# Side-chain replacements in a nanobody designed against usherin

The target is a fibronectin type-III domain of human usherin.

Target sequence: EVSPPDLWAVSATQMNVCWSPPTVQNGKITKYLVRYDNKESLAGQGLCLLVSHLQPYSQYNFSLVACTNGGCTASVSKSAWTMEALPE

Starting nanobody, numbered sequentially along the chain: QVQLQESGGGLVQPGGSLRLSCAASGDSIDNYAMGWYRQAPGHQRELVAVKRVSGPEWYTESVKGRFTISRDNARKMVYLQMNSLKPEDTAVYYCNAQDPSRGDARPSRYAYWGQGTQVTVSS

Co-folded model of the target and the binder:
């Protein structure tokens, strides 16, 4: 099982997405991906990804994908809100 | 539920150090992710550092190696040690607490903020 990532709003347009390696990997992790809004962003072998270009004061759902040479497993989604922006 | 009060800000020369404190009252902070944000005039508030309940700390790139977040749950305190300060660090710094057990609740229900402490870095 892959645990969902930890989410922390960095700004009105950016979300920090961080995780720990799966407890049971069943192989060597070759990459991590972060899914949101029907997109996947490659995180490589790192443990955090800064997701940018989000809308202010908006809720986003993120899930983590962990891969070995044997395949990939996705976590359940977790959601968080971006911060408010200055009015324009 | 949780009330936060920052202290320790002030005027400091470039290269100097400050230690910010955040005192919590009300509920225990044991299960809260604690963070420091900052906001300069005319700029949006930005995350500086996070001390999670478990897992590694996070720091924004511009402060890595200079700032250290820590917490003392027994005393309900959160700290931000700021070394090698630069004029770009000038801002109001806010302590923040988020209860991850509340899921994806609306912003007004899942985050607590202090009133801020001013840090000014100038010659």
């Amino acid at each position: 099982e892959v645990s969902p990532p930890d989410l922390w709003a960095v700004s009105a347009t950016q979300m920090n997405v961080c995780w720990s390696p799966p407890t049971v990997q069943n192989g060597k992790i070759t990459k991590y991906l972060v899914r949101y809004d029907n997109k996947e962003s490659l995180a490589g072998q790192g443990l955090c990804l800064l997701v940018s270009h989000l809308q202010p004061y908006s809720q986003y759902n993120f899930s983590l994908v962990a891969c070995t040479n044997g395949g990939c497993t996705a976590s359940v989604s977790k959601s968080a809100w971006t911060m408010e922006a200055l009015p324009e | 539920q949780v009330q936060l009060q920052e202290s320790g800000g002030g005027l400091v020369q470039p290269g100097g150090s400050l230690r910010l404190s955040c005192a919590a009252s009300g509920d225990s902070i044991d299960n809260y992710a604690m963070g420091w944000y900052r906001q300069a005039p005319g700029h949006q508030r930005e995350l500086v550092a996070v001390k999670r309940v478990s897992g590694p700390e996070w720091y924004t790139e511009s402060v890595k190696g200079r700032f250290t977040i820590s917490r003392d749950n027994a005393r309900k305190m959160v700290y931000l040690q700021m070394n090698s300060l630069k004029p770009e660090d000038t801002a109001v710094y806010y302590c923040n607490a988020q209860d991850p057990s509340r899921g994806d609740a609306r912003p007004s229900r899942y985050a607590y903020w202090g009133q801020g402490t001013q840090v000014t870095v100038s010659s």

All structures and outcomes described here are computed predictions, not measurements.

## 1. G35->D

Mutant G35->D shows diminished predicted binding. Binder G35, in CDR1, has no steady target contact, and the mutant cannot be placed reliably on the target. Aspartate adds bulk and charge, either of which may be unwelcome here. The starting design remains the parent, the best design so far.

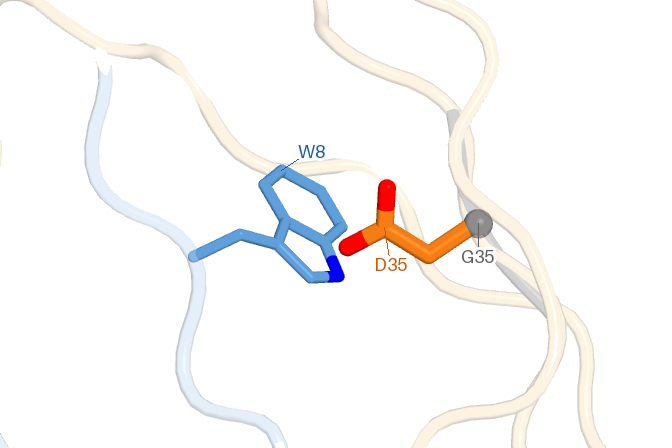
G35->D near target W8, with the mutant overlaid on the parent's pose (old side chain gray, new orange, target residues blue). The close-ups each come from a single predicted structure, whose polar contacts are dashed; the text counts only contacts that most of the models share.

## 2. W58->Y and D104->E

Once W58->Y and D104->E are in the sequence, predicted affinity is about unchanged. In the parent, CDR2 residue W58 rests against target N16 and hydrogen-bonds to it, while CDR3 residue D104 forms a backbone hydrogen bond to target Q59. Both replacements are conservative, which may explain the tie, but the mutant's contacts are uncertain. Neither is kept.

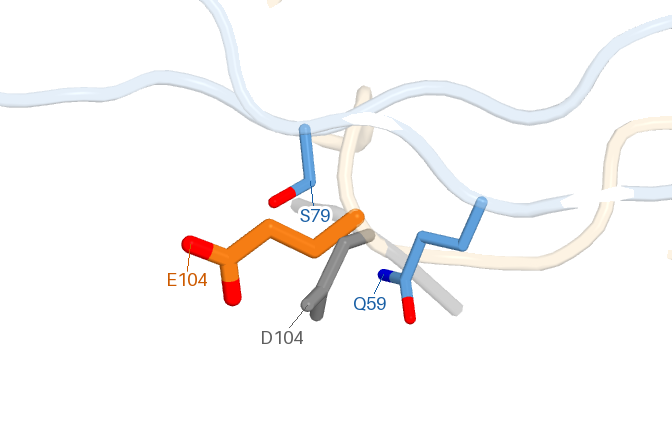
D104->E with target Q59 and S79.

## 3. P107->M

In the predictions, P107->M appears neutral. Binder P107, in CDR3, lies against target W81. Methionine is also nonpolar and might cover the same ring, although no reliable pose supports this. The parent is retained.

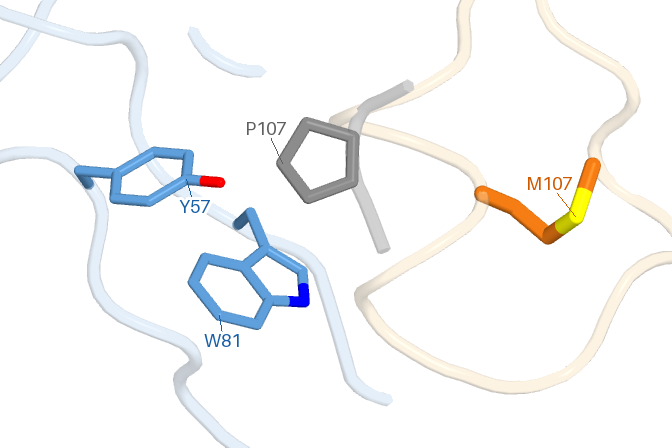
P107->M overlaid on the parent's pose, with target Y57 and W81.

## 4. Q98->K

Against the parent, Q98->K likely wins on predicted binding. The CDR3 glutamine only grazes target W8. Lysine packs against that ring, hydrogen-bonds to the backbone of target L7 and forms a salt bridge with target D6. Binder R52 also gains a hydrogen bond to target N16. Lysine plausibly suits this strand because it offers a hydrocarbon stem to the ring and a charged tip to nearby oxygens. This mutant becomes the parent.

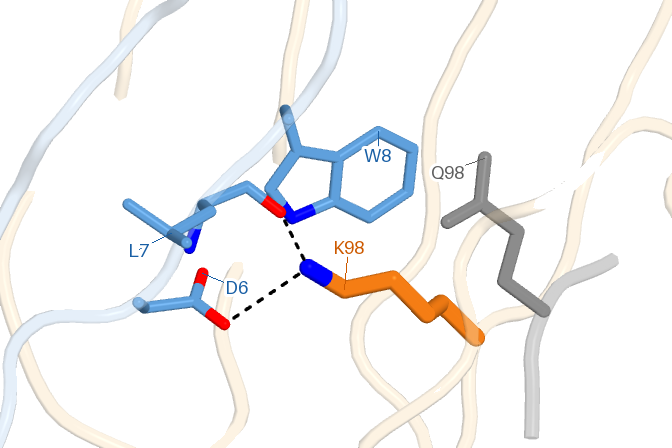
Q98->K with target D6, L7 and W8.

## 5. N96->S and A111->Q

With N96->S and A111->Q present, the binder's hold on the target is predicted to tighten. Binder position 96 brushes target W8 both before and after, and Q111 just reaches that ring, where alanine has no steady contact. These faint CDR3 contacts do not explain the gain, and neither replacement can be credited alone. Both are carried forward.

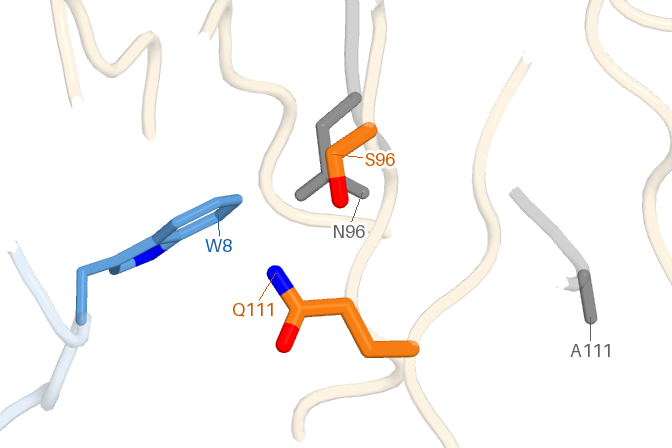
N96->S and A111->Q with target W8.

## 6. V50->M

Mutant V50->M shows greatly diminished predicted binding. Both side chains at this CDR2 position lie against target W8. With methionine, however, binder Y37 and L47 lose their packing on that ring, and binder R52 shifts its packing from target D6 to W8. The longer side chain seems to disturb a close fit, and a backbone hydrogen bond gained between binder D104 and target Q59 does not compensate. Valine stays.

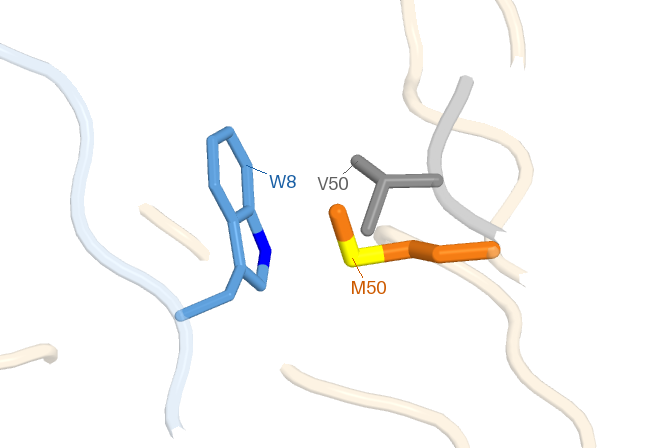
V50->M with target W8.

## 7. K98->I and P107->W

Once K98->I and P107->W are introduced, computed affinity is far lower. In the parent, K98 contacts target W8 and hydrogen-bonds to the target L7 backbone, while P107 skims target W81. Isoleucine's side chain cannot donate that bond, and tryptophan adds considerable bulk. Either could be responsible, and the mutant has no dependable pose. Both are discarded.

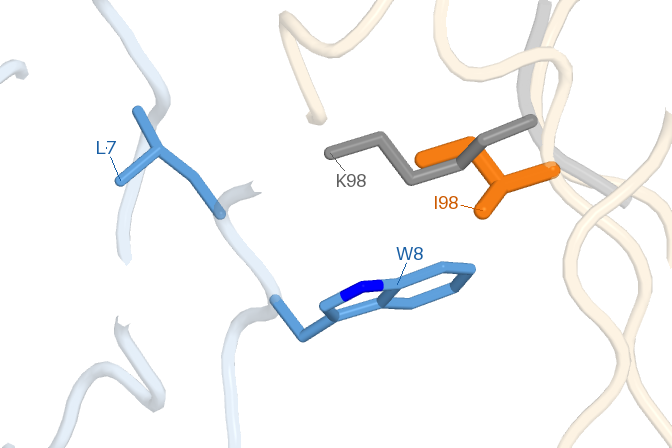
K98->I with target L7 and W8.

## 8. G55->L

In the predictions, G55->L appears to compromise binding. The CDR2 glycine lightly touches target S20, whereas leucine spreads over target D6, C18, W19 and S20. Meanwhile, neighboring binder P56 loses its packing against target C18 and C48. The new contacts may come at the cost of a loop conformation that glycine permits. The parent stands.

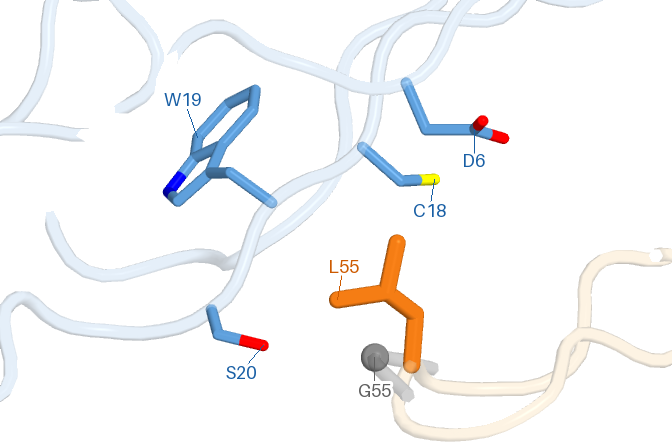
G55->L with target D6, C18, W19 and S20.

## 9. G35->T

Against the parent, G35->T likely loses on predicted binding, by a wide margin. Binder G35 now sits just within reach of target W8, and the mutant's placement is uncertain. Since uncharged threonine fares poorly, as aspartate does, lack of room is a likelier cause than charge alone. Glycine is kept.

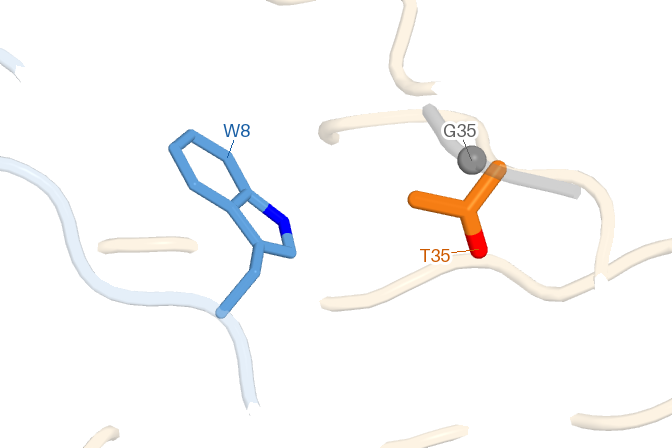
G35->T with target W8.

## 10. R52->M

With R52->M present, the binder's hold is expected to loosen sharply. Binder R52, in CDR2, lies along target D6 and C18, forms a salt bridge with D6 and hydrogen-bonds to target N16. Methionine keeps a flexible chain but can supply neither polar interaction, which probably accounts for the loss. The mutant yields no reliable pose and is dropped.

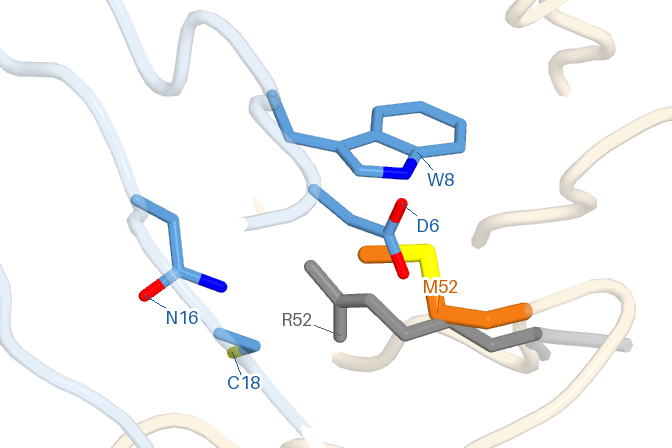
R52->M with target D6, W8, N16 and C18.

## 11. A33->N

Mutant A33->N shows greatly enhanced predicted binding. The CDR1 alanine rests against target W8. Asparagine preserves that contact and adds a hydrogen bond to target D6, whose carboxylate is a natural partner for an amide. Elsewhere, binder S54 gains a hydrogen bond to target S20, and binder D104 gains backbone hydrogen bonds to target Q59 and S79, suggesting that the other loops also seat better. This mutant becomes the parent.

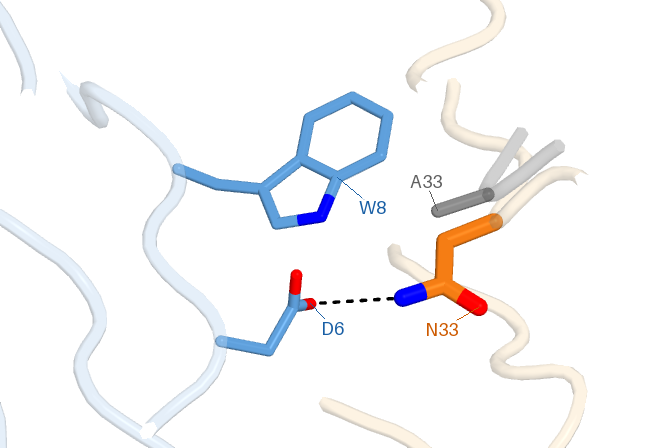
A33->N with target D6 and W8.

## 12. S54->R and K98->E

Once S54->R and K98->E are in place, predicted affinity is much lower. Binder position 54 trades its hydrogen bond to target S20 for a glancing contact with target D6. Binder E98 only brushes target L7 and W8, lacking lysine's hydrogen bond and packing. Hydrogen bonds from binder N33, R52 and G55 to target D6, N16 and S20, respectively, also disappear, although binder R106 gains packing against target W81. Repulsion between the glutamate and target D6 is plausible, but this pair alone cannot establish it. Neither is kept.

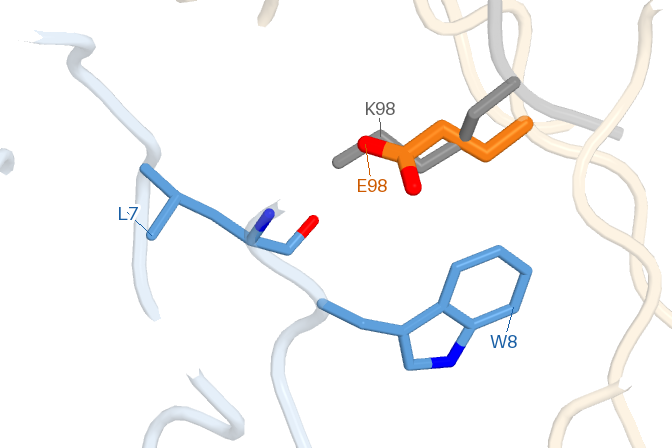
K98->E with target L7 and W8.

## 13. R106->P

As modelled, R106->P appears neutral for binding. The CDR3 arginine grazes target W81, whereas proline sits against target Y57 and W81. Binder K98 recovers a salt bridge with target D6 that the parent lacks. However, hydrogen bonds are lost between binder S54 and target S20, and between the binder D104 backbone and target Q59 and S79. Gains and losses seem to cancel, and the parent is retained.

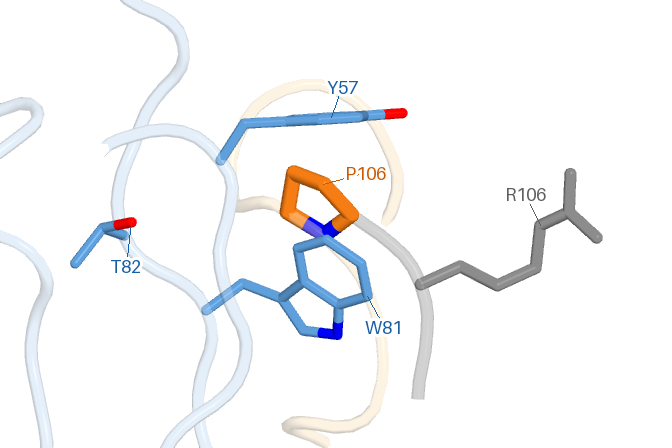
R106->P with target Y57, W81 and T82, with the parent overlaid on the mutant's pose.

## 14. V50->L and P100->H

Against the parent, V50->L with P100->H likely loses heavily on predicted binding. Leucine, like valine, contacts target W8. In CDR3, the backbone hydrogen bond between P100 and target K78 gives way to slight histidine contacts with target D6 and K78. Binder N33 loses its hydrogen bond to target D6, and binder S54 and G55 lose theirs to target S20. Crowding would agree with V50->M, but the histidine may also contribute. Both are discarded.

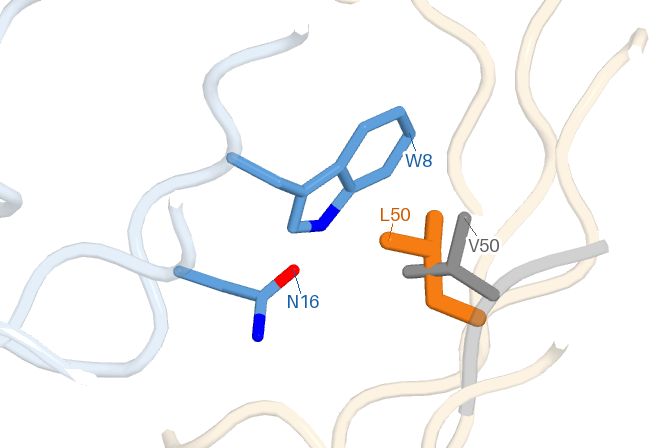
V50->L with target W8 and N16.

## 15. G35->L and P56->L

With G35->L and P56->L present, the modelled hold on the target loosens greatly. In the parent, G35 borders target W8, and CDR2 residue P56 nestles against target C18, L47 and C48. The mutant cannot be positioned with confidence. Leucine at binder position 35 fits the earlier suggestion of crowding, although loss of the rigid proline could matter too. The parent stands.

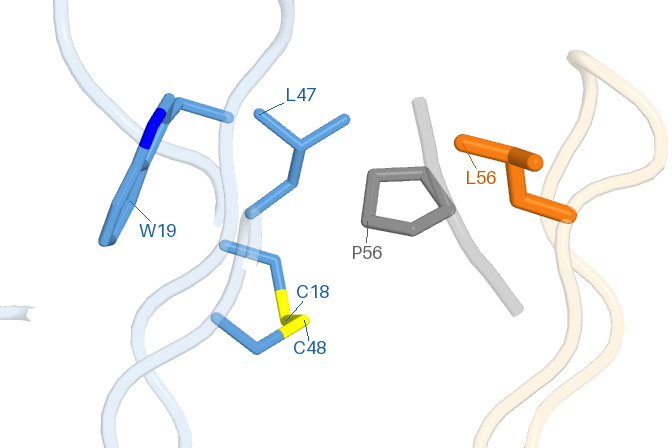
P56->L with target C18, W19, L47 and C48.

## 16. R52->Q

Mutant R52->Q shows sharply diminished predicted binding. Its pose is uncertain, whereas the parent's arginine engages target D6, N16 and C18. Glutamine can donate hydrogen bonds but is shorter and uncharged. Together with R52->M, this suggests that the position needs arginine's charge, reach or both. Arginine stays.

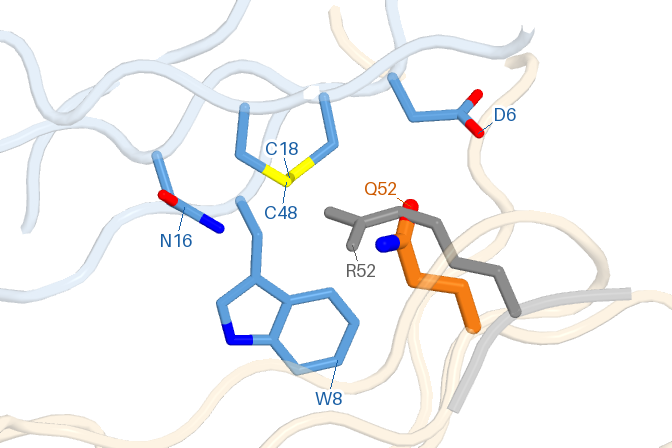
R52->Q with target D6, W8, N16, C18 and C48.

## 17. S54->R

Once S54->R alone is in the sequence, predicted affinity is essentially unchanged. Arginine keeps serine's hydrogen bond to target S20 and adds packing against it, without evident benefit. This tolerance points to K98->E as the likely source of the loss in mutant 12, which has the same parent. The replacement is not adopted.

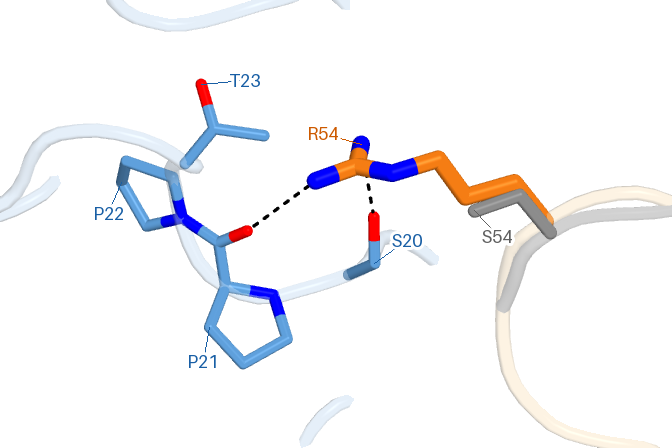
S54->R with target S20, P21, P22 and T23.

## Final design and target preferences

The best design is mutant 11, carrying A33->N, N96->S, Q98->K and A111->Q. It is predicted to bind far better than the starting nanobody, and its interface is modelled with confidence.

Final sequence: QVQLQESGGGLVQPGGSLRLSCAASGDSIDNYNMGWYRQAPGHQRELVAVKRVSGPEWYTESVKGRFTISRDNARKMVYLQMNSLKPEDTAVYYCSAKDPSRGDARPSRYQYWGQGTQVTVSS

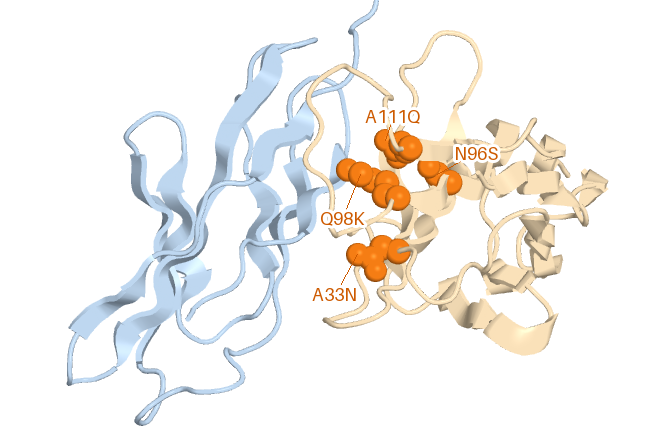
The final complex, with the target pale blue, the binder pale orange and side chains that differ from the start as orange spheres.

The predictions favor a close fit around target W8, supplied by binder N33, Y37, L47, V50 and K98, together with polar partners for the surrounding strands. On the binder, these are a small amide at 33 for target D6, arginine at 52 for target D6 and N16, and lysine at 98 for the target L7 backbone. The lysine's salt bridge appears only in some models. Binder S96 and Q111 are favored as a pair, for unclear reasons.

Further out, binder P56 covers target C18 and C48, CDR3 meets target Q59, K78, S79 and W81 largely through backbone hydrogen bonds, and unaltered framework residues contact target A9, V10, M83 and A85. Binder positions 54, 58, 104, 106 and 107 tolerate certain replacements without predicted gain.

The predictions disfavor adding a side chain at binder G35, lengthening V50, placing bulk at G55 and removing the charge of R52. They probably also disfavor a nonpolar or acidic residue at binder position 98, although these are tested only in pairs. Added contacts appear most useful when they leave the existing packing and hydrogen bonds intact.